Reshaping a nanobody against a peptidyl-prolyl isomerase

The starting design is a 122-residue nanobody that sits against a peptidyl-prolyl cis-trans isomerase from Bacteroidota, mainly through its third binding loop, CDR3. All structures and outcomes here are computed predictions, and none comes from an experiment.

Target: MTESGSGLRYMIYEEGNGLTAKKGILATINYSIKVITGDIVYSSRQDGPLTFIVGKGEVISGLEEGILLLNVGDKAKFIIPSHLAYGLVGDGNLIPAKTTLIYDIELLNLKQPN

Starting nanobody: QVQLQESGGGLVQAGGSLRLSCAASGNVPIVGIMGWYRQAPGKERELVAGINRVGDAKYADSVKGRFTISRDNAKNTVYLQMNSLKPEDTAVYYCAVNTHPLLISLDVFEYWGQGTQVTVSS

Modelled complex:
């Protein structure tokens, strides 16, 4: 895995051939999120794919950084330390305080927002 | 499918108070972000306040210090305590929620209520 200056670790394990994500674009992803202990806490199978505008703070900062590394069709793993995720308090649900997360991400689509 | 039911709107004199509430129901066991928008006649809908599961809140500058958002997670219910009301607070107030667990923004919402009228007379 590669580690960025923020402490985000990542590996693109399947490469697509589509456009690269950039700030201001609408991205749609599949995801599976585990705590570092291996329990899946959220998945797009349960909740549906996520669509969000890149660079607007709509998702945790680790994913904001990570999505910019992806092309449409990529599948990647991100290891996201808590300072890039839900920090000292967690998400008030399934993610505890001070928890490192594993994001398994597929970038499905990029589209200009209206 | 989420249904939102606002209550607590009405007519009030300037300087008065109202408390809005909104319960989320349907096939949604956990609501991530809850909030309030308002729309005055001839204006665009604007954020009033948003709140997450752990109580972090965001307010529009025009209501800071006068309005307080809170929530009851067990009831999937959000509240807006509106104090020191002004005629410019007159609007239809909309409850809004986001159920997607990955969204953390306090101003991005996917489900909206029907709205409740708040009228502040001078």
């Amino acid at each position: 895995m590669t580690e960025s200056g923020s402490g985000l670790r990542y590996m693109i394990y399947e490469e697509g051939n589509g456009l690269t994500a950039k700030k201001g674009i609408l991205a749609t992803i599949n995801y599976s999120i585990k705590v570092i202990t291996g329990d899946i806490v959220y998945s797009s199978r349960q909740d549906g794919p996520l669509t969000f505008i890149v660079g607007k703070g709509e998702v945790i900062s680790g994913l904001e950084e990570g999505i910019l590394l992806l092309n449409v069709g990529d599948k990647a793993k991100f290891i996201i330390p808590s300072h890039l995720a839900y920090g000292l308090v967690g998400d008030g649900n399934l993610i505890p305080a001070k928890t490192t997360l594993i994001y398994d991400i597929e970038l499905l689509n990029l589209k200009q927002p209206n | 499918q989420v249904q939102l039911q606002e209550s607590g709107g009405g007519l009030v004199q300037a300087g008065g108070s109202l408390r809005l509430s909104c319960a989320a129901s349907g096939n949604v066991p956990i609501v991530g972000i809850m909030g309030w928008y308002r729309q005055a006649p001839g204006k665009e809908r604007e954020l009033v306040a948003g709140i997450n599961r752990v109580g972090d809140a965001k307010y529009a500058d025009s209501v800071k210090g006068r309005f307080t958002i809170s929530r009851d997670n067990a009831k999937n219910t959000v509240y807006l305590q509106m104090n020191s009301l002004k005629p410019e607070d007159t609007a239809v107030y909309y409850c809004a929620v986001n159920t997607h667990p990955l969204l953390i923004s306090l101003d991005v919402f996917e489900y909206w209520g029907q709205g409740t009228q708040v009228t502040v007379s001078s």

Numbering is sequential along each chain and follows no antibody scheme. In CDR3, His100 hydrogen-bonds to target Tyr31, Leu102 lies among nonpolar and aromatic side chains, and Ile104 makes a backbone-to-backbone hydrogen bond with target Glu58. Ile30 in CDR1 and Arg53 in CDR2 reach the target loop around Asn93. Each step mutates the template, the best nanobody so far.

Step 1 is Pro101Gln's smaller, nonpolar counterpart Pro101Val, together with Ile104Gln. Pro101 rests on target Tyr42 and Asp47, and Ile104 on target Val59, Ile60 and Tyr86. The predicted interface is far worse than the template's. No reliable pose emerges, possibly because glutamine brings a polar amide into a nonpolar patch.

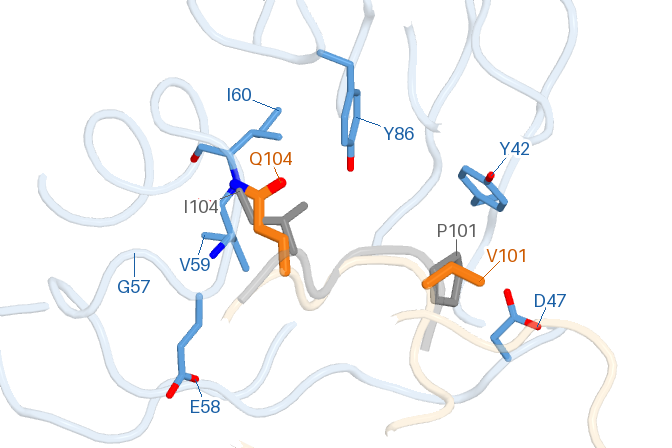
Pro101Val + Ile104Gln near target Tyr42, Val59 and Tyr86, with old side chains gray, new ones orange and target residues blue. Only one of the repeated predictions is pictured each time, with dashes for its possible hydrogen bonds; the text counts only contacts that most of the models share.

Step 2 is Leu103Glu + Ile104Thr + Ser105Asp. All three original residues contact target Glu58, and Leu103 also touches target Leu50. The variant is predicted to be a far worse binder. Its placement is uncertain, and the two added carboxylates may repel Glu58.

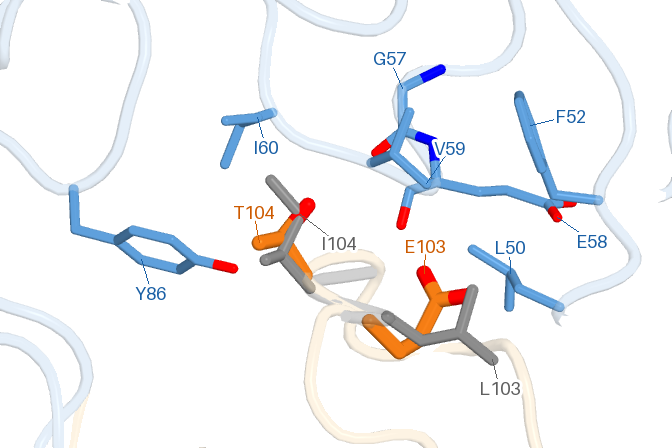
Leu103Glu + Ile104Thr laid onto the template's pose, near target Leu50, Glu58 and Val59.

Step 3 is Arg53His + Pro101Ser + Leu102Val. Arg53 meets target Gly92 and Asn93, while Leu102, next to Pro101, touches target Tyr31, Ile33, Tyr42 and Leu50. This sequence is expected to bind much more loosely. It finds no clear position; valine may be too short to fill leucine's place.

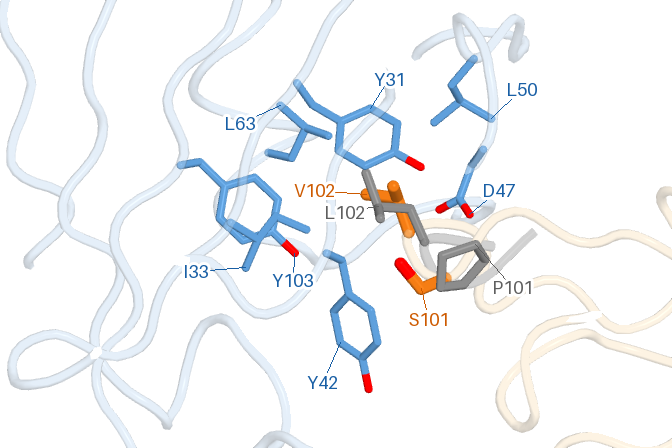
Pro101Ser + Leu102Val beside target Tyr31, Ile33 and Tyr42.

Step 4, Arg53Ser + Leu103Arg, replaces the arginine at target Gly92 and Asn93 and the leucine at target Leu50 and Glu58. The modelled interface is far poorer. Without a dependable pose, the contacts cannot say which mutation is responsible.

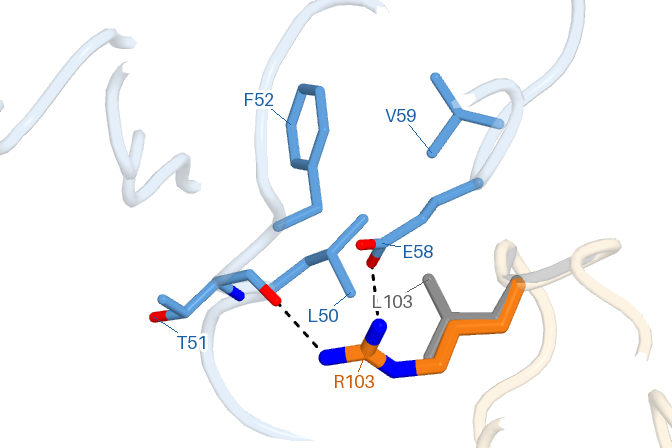
Leu103Arg beside target Leu50, Phe52 and Glu58.

Step 5, Leu102Trp + Ile104Thr, alters the residues facing target Tyr31 and Val59, respectively. The variant is a much weaker binder in the prediction. No convincing complex forms: tryptophan may be too bulky, or threonine too polar.

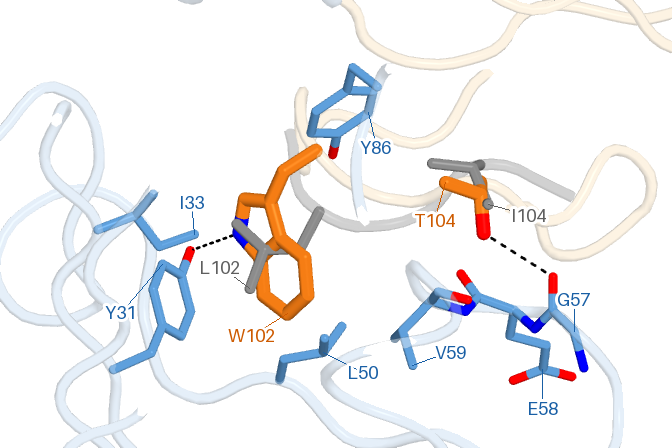
Leu102Trp + Ile104Thr near target Tyr31, Ile33, Val59 and Tyr86.

Step 6, Arg53Met + Pro101Gly + Ser105Arg, changes residues touching target Gly92, Tyr42 and Glu58, in that order. Predicted binding is far looser. The pose is unresolved, and trading proline for glycine may leave CDR3 too flexible, though that mutation is not isolated.

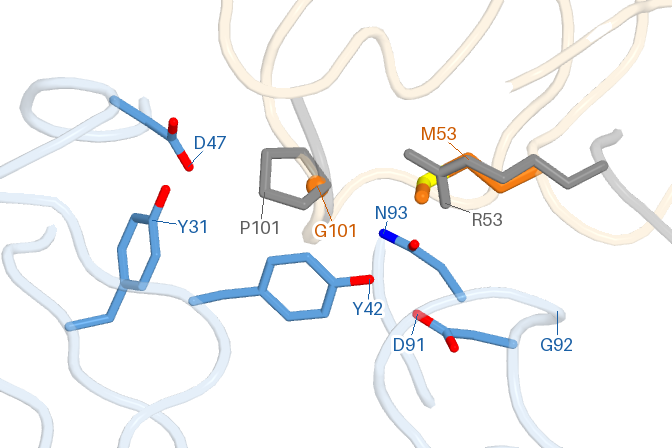
Arg53Met + Pro101Gly near target Tyr42, Asp47, Gly92 and Asn93.

Step 7, Leu102Val + Leu103Gly + Ile104Val, shortens three side chains that together cover target Tyr31, Leu50 and Val59. The computed interface falls far below the template's. The nanobody has no settled position, plausibly because too much nonpolar surface disappears at once.

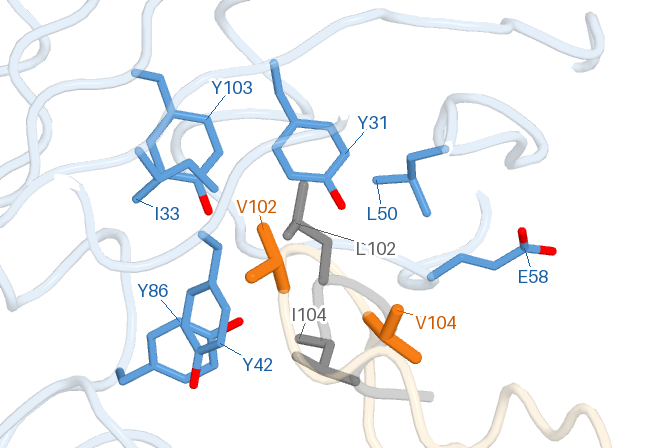
Leu102Val + Ile104Val near target Tyr31, Leu50 and Tyr86.

Step 8, Pro101Gln, replaces only the proline on target Tyr42 and Asp47. The variant is predicted to be about as good a binder as the template, which stays unchanged. Gln101 keeps the Tyr42 contact but loses Asp47, and binder Ile30 parts from target Asn93. Neither lost contact seems essential.

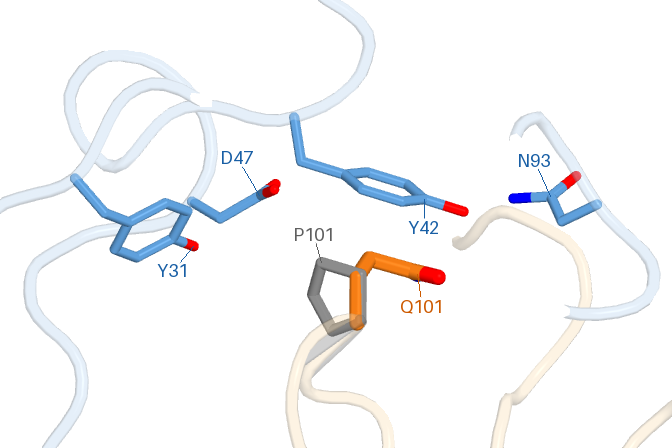
Pro101Gln with target Tyr42, Asp47 and Asn93.

Step 9 is Val54Arg + Ser105Pro + Val108Tyr. Val54 in CDR2 grazes target Gly90, Asp91 and Gly92, while Ser105 and Val108 lean on target Glu58. The sequence is expected to bind far more loosely. No trustworthy pose results; proline might distort the backbone beside the hydrogen bond made by binder Ile104.

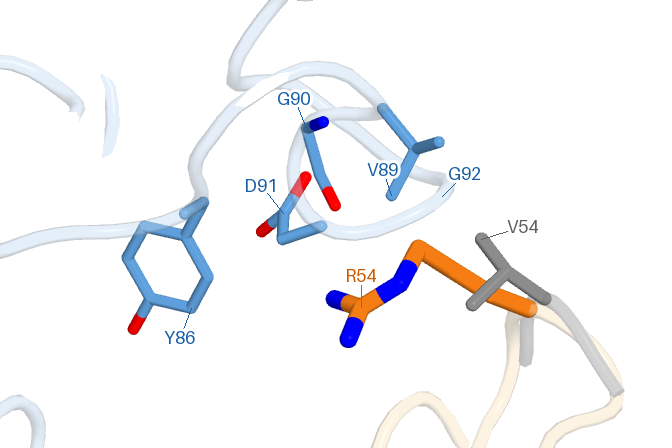
Val54Arg laid onto the template's pose, near target Gly90, Asp91 and Gly92.

Step 10, Ile30Leu + Leu103Phe + Ile104Asn, changes residues resting on target Asn93, Leu50 and Val59, respectively. The predicted interface is far worse. Leu30 and Phe103 keep their predecessors' partners. Asn104 retains the backbone bond but loses the packing against target Val59, Ile60 and Tyr86. This suggests that the bond needs a nonpolar side chain alongside it, although the other mutations may contribute.

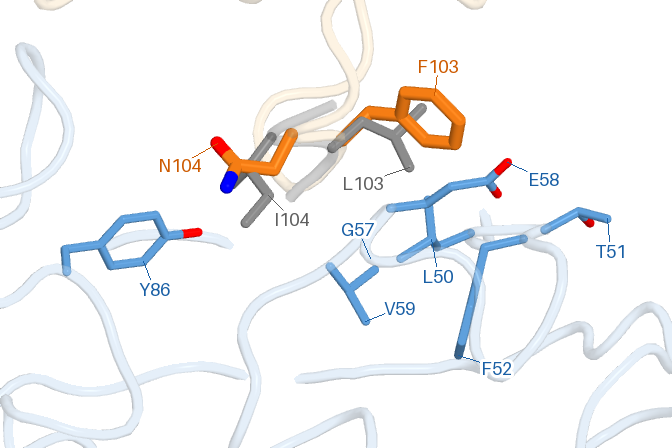
Leu103Phe + Ile104Asn near target Leu50, Glu58, Val59 and Tyr86.

Step 11, Ser105Ala, removes the hydroxyl from a residue lying against target Glu58. The variant is predicted to be a better binder and becomes the template. Ala105 touches the same glutamate, so the contacts do not explain the gain. Alanine may cost less to shield from water.

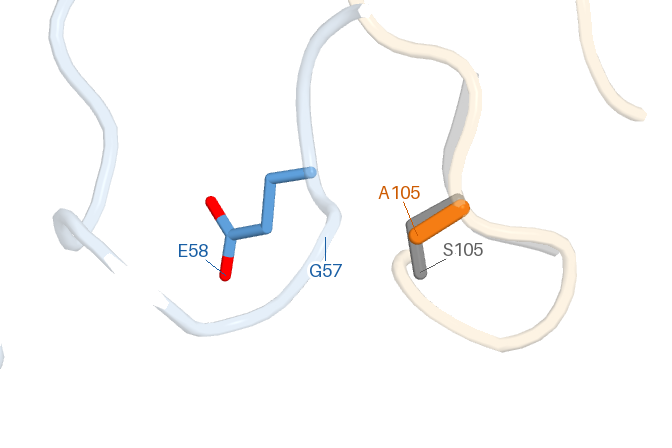
Ser105Ala beside target Gly57 and Glu58.

Step 12, Ile104Val, trims the side chain on target Val59, Ile60 and Tyr86. Predicted binding is about as tight as before, and the template is retained. Val104 preserves all these contacts and the backbone bond, probably because it is nonpolar and branched like isoleucine. Step 7's loss therefore points more toward positions 102 and 103.

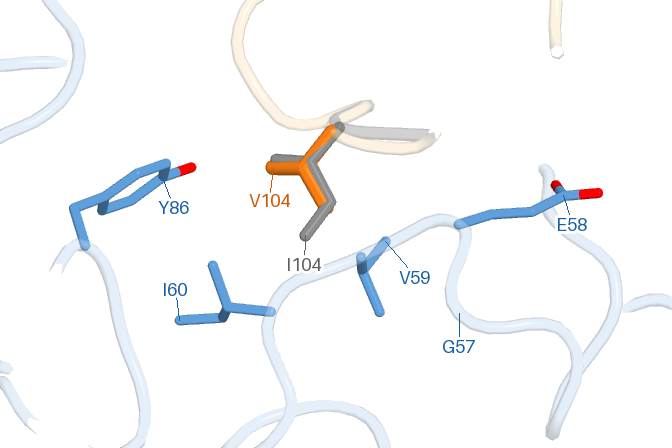
Ile104Val beside target Val59, Ile60 and Tyr86.

Step 13, Pro101Leu + Leu102Pro, swaps two neighbors that both touch target Tyr42. The modelled interface is much worse than the template's. No firm placement is found; moving the proline may both bend the loop and vacate the site Leu102 fills.

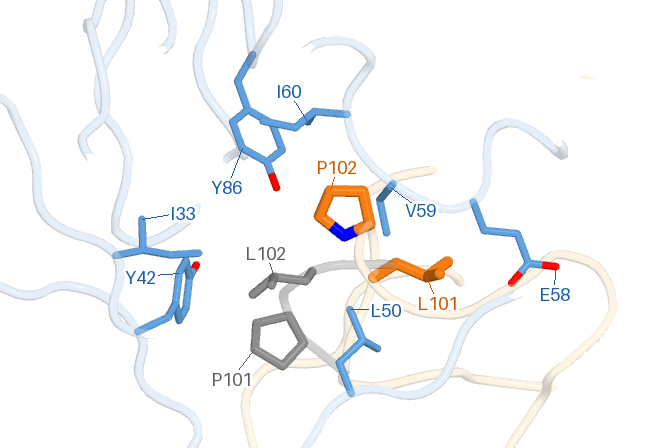
Pro101Leu + Leu102Pro laid onto the template's pose, near target Ile33, Tyr42 and Leu50.

Step 14, Val28Ile + Gly32Lys + Glu110Ala, changes two CDR1 residues and one in CDR3, none in steady contact with the target. The variant is expected to bind about equally well and is not carried forward. Lys32 gains a salt bridge to target Asp91, whose benefit may be offset by lost hydration or by the other mutations.

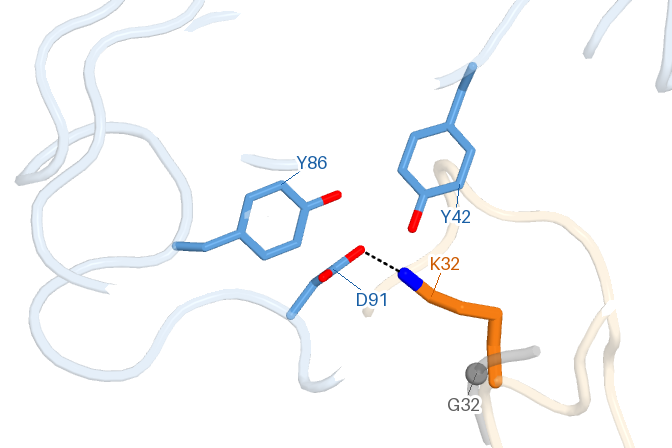
Gly32Lys with target Tyr42, Tyr86 and Asp91.

Step 15, Leu102Ala + Leu103Pro + Ile104Leu, alters the stretch covering target Tyr31, Leu50 and Val59. The sequence is predicted to bind far less tightly. Its pose is uncertain, perhaps because alanine leaves a gap and proline constrains the backbone.

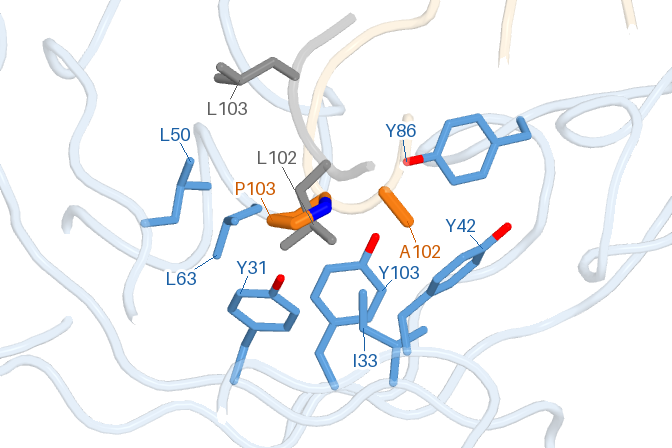
Leu102Ala + Leu103Pro near target Tyr31, Ile33, Tyr42 and Leu50.

Step 16 is Leu103Val + Glu110Asp. Leu103 lies on target Leu50 and Glu58, whereas Glu110 has no lasting target partner. The computed interface is better, and both mutations join the template. Val103 only brushes those two residues and Asp110 still has no partner, so the contacts explain little and neither mutation can take sole credit.

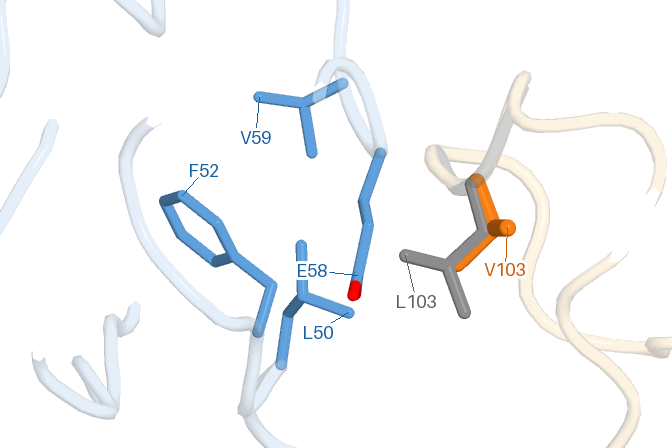
Leu103Val beside target Leu50, Phe52 and Glu58.

Step 17 is Pro29Arg + Gly32Asn + Ile104Val. Pro29 and Gly32 in CDR1 make no consistent target contact, while Ile104 sits on target Val59, Ile60 and Tyr86. The variant is predicted to be a better binder and becomes the template. Arg29 rests against target Gln46 and forms a salt bridge with target Asp47, Asn32 gains no steady contact, and Val104 keeps isoleucine's partners. Since Ile104Val alone is about neutral in step 12, the new charge pair is a plausible cause, though it is not tested separately.

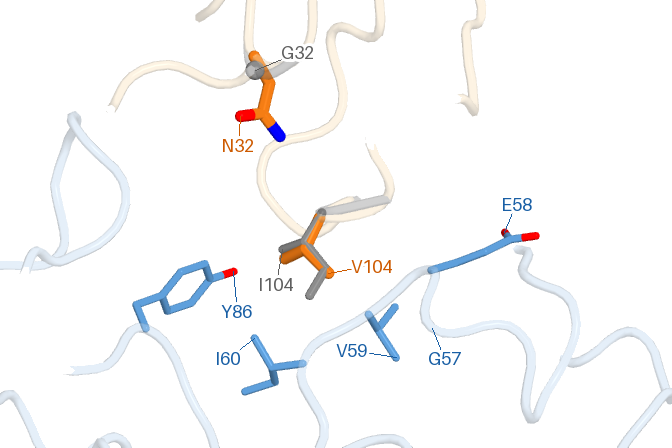
Gly32Asn + Ile104Val, with target Glu58, Val59, Ile60 and Tyr86.

The best design overall carries Pro29Arg + Gly32Asn + Leu103Val + Ile104Val + Ser105Ala + Glu110Asp. Its interface is modelled with confidence and is predicted to be far better than the starting one.

Final nanobody: QVQLQESGGGLVQAGGSLRLSCAASGNVRIVNIMGWYRQAPGKERELVAGINRVGDAKYADSVKGRFTISRDNAKNTVYLQMNSLKPEDTAVYYCAVNTHPLVVALDVFDYWGQGTQVTVSS

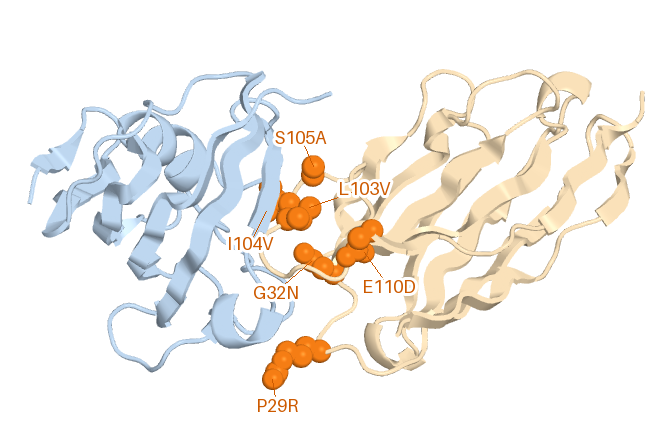
The whole final complex, with the target pale blue, the nanobody pale orange and side chains that differ from the start as orange spheres.

Against this target, the predictions favor a CDR3 with two nonpolar anchors. One is Leu102, among target Tyr31, Ile33, Tyr42 and Leu50. The other is isoleucine or valine at 104, against target Val59, Ile60 and Tyr86, with its backbone bonded to target Glu58. His100, never mutated, hydrogen-bonds to target Tyr31, and in the final design Arg53 hydrogen-bonds to the backbone of target Gly92. Around this core, the predictions accept proline or glutamine at 101 and prefer alanine to serine at 105. They also favor combinations containing valine at 103 and an arginine at 29 that reaches target Asp47.

The predictions disfavor variants that replace Leu102 or Arg53, put a polar side chain at 104, place charges at 103 or 105, or introduce glycine or proline into the middle of CDR3. Each of these warnings comes from mutations made in combination, so it applies less certainly to any one alone.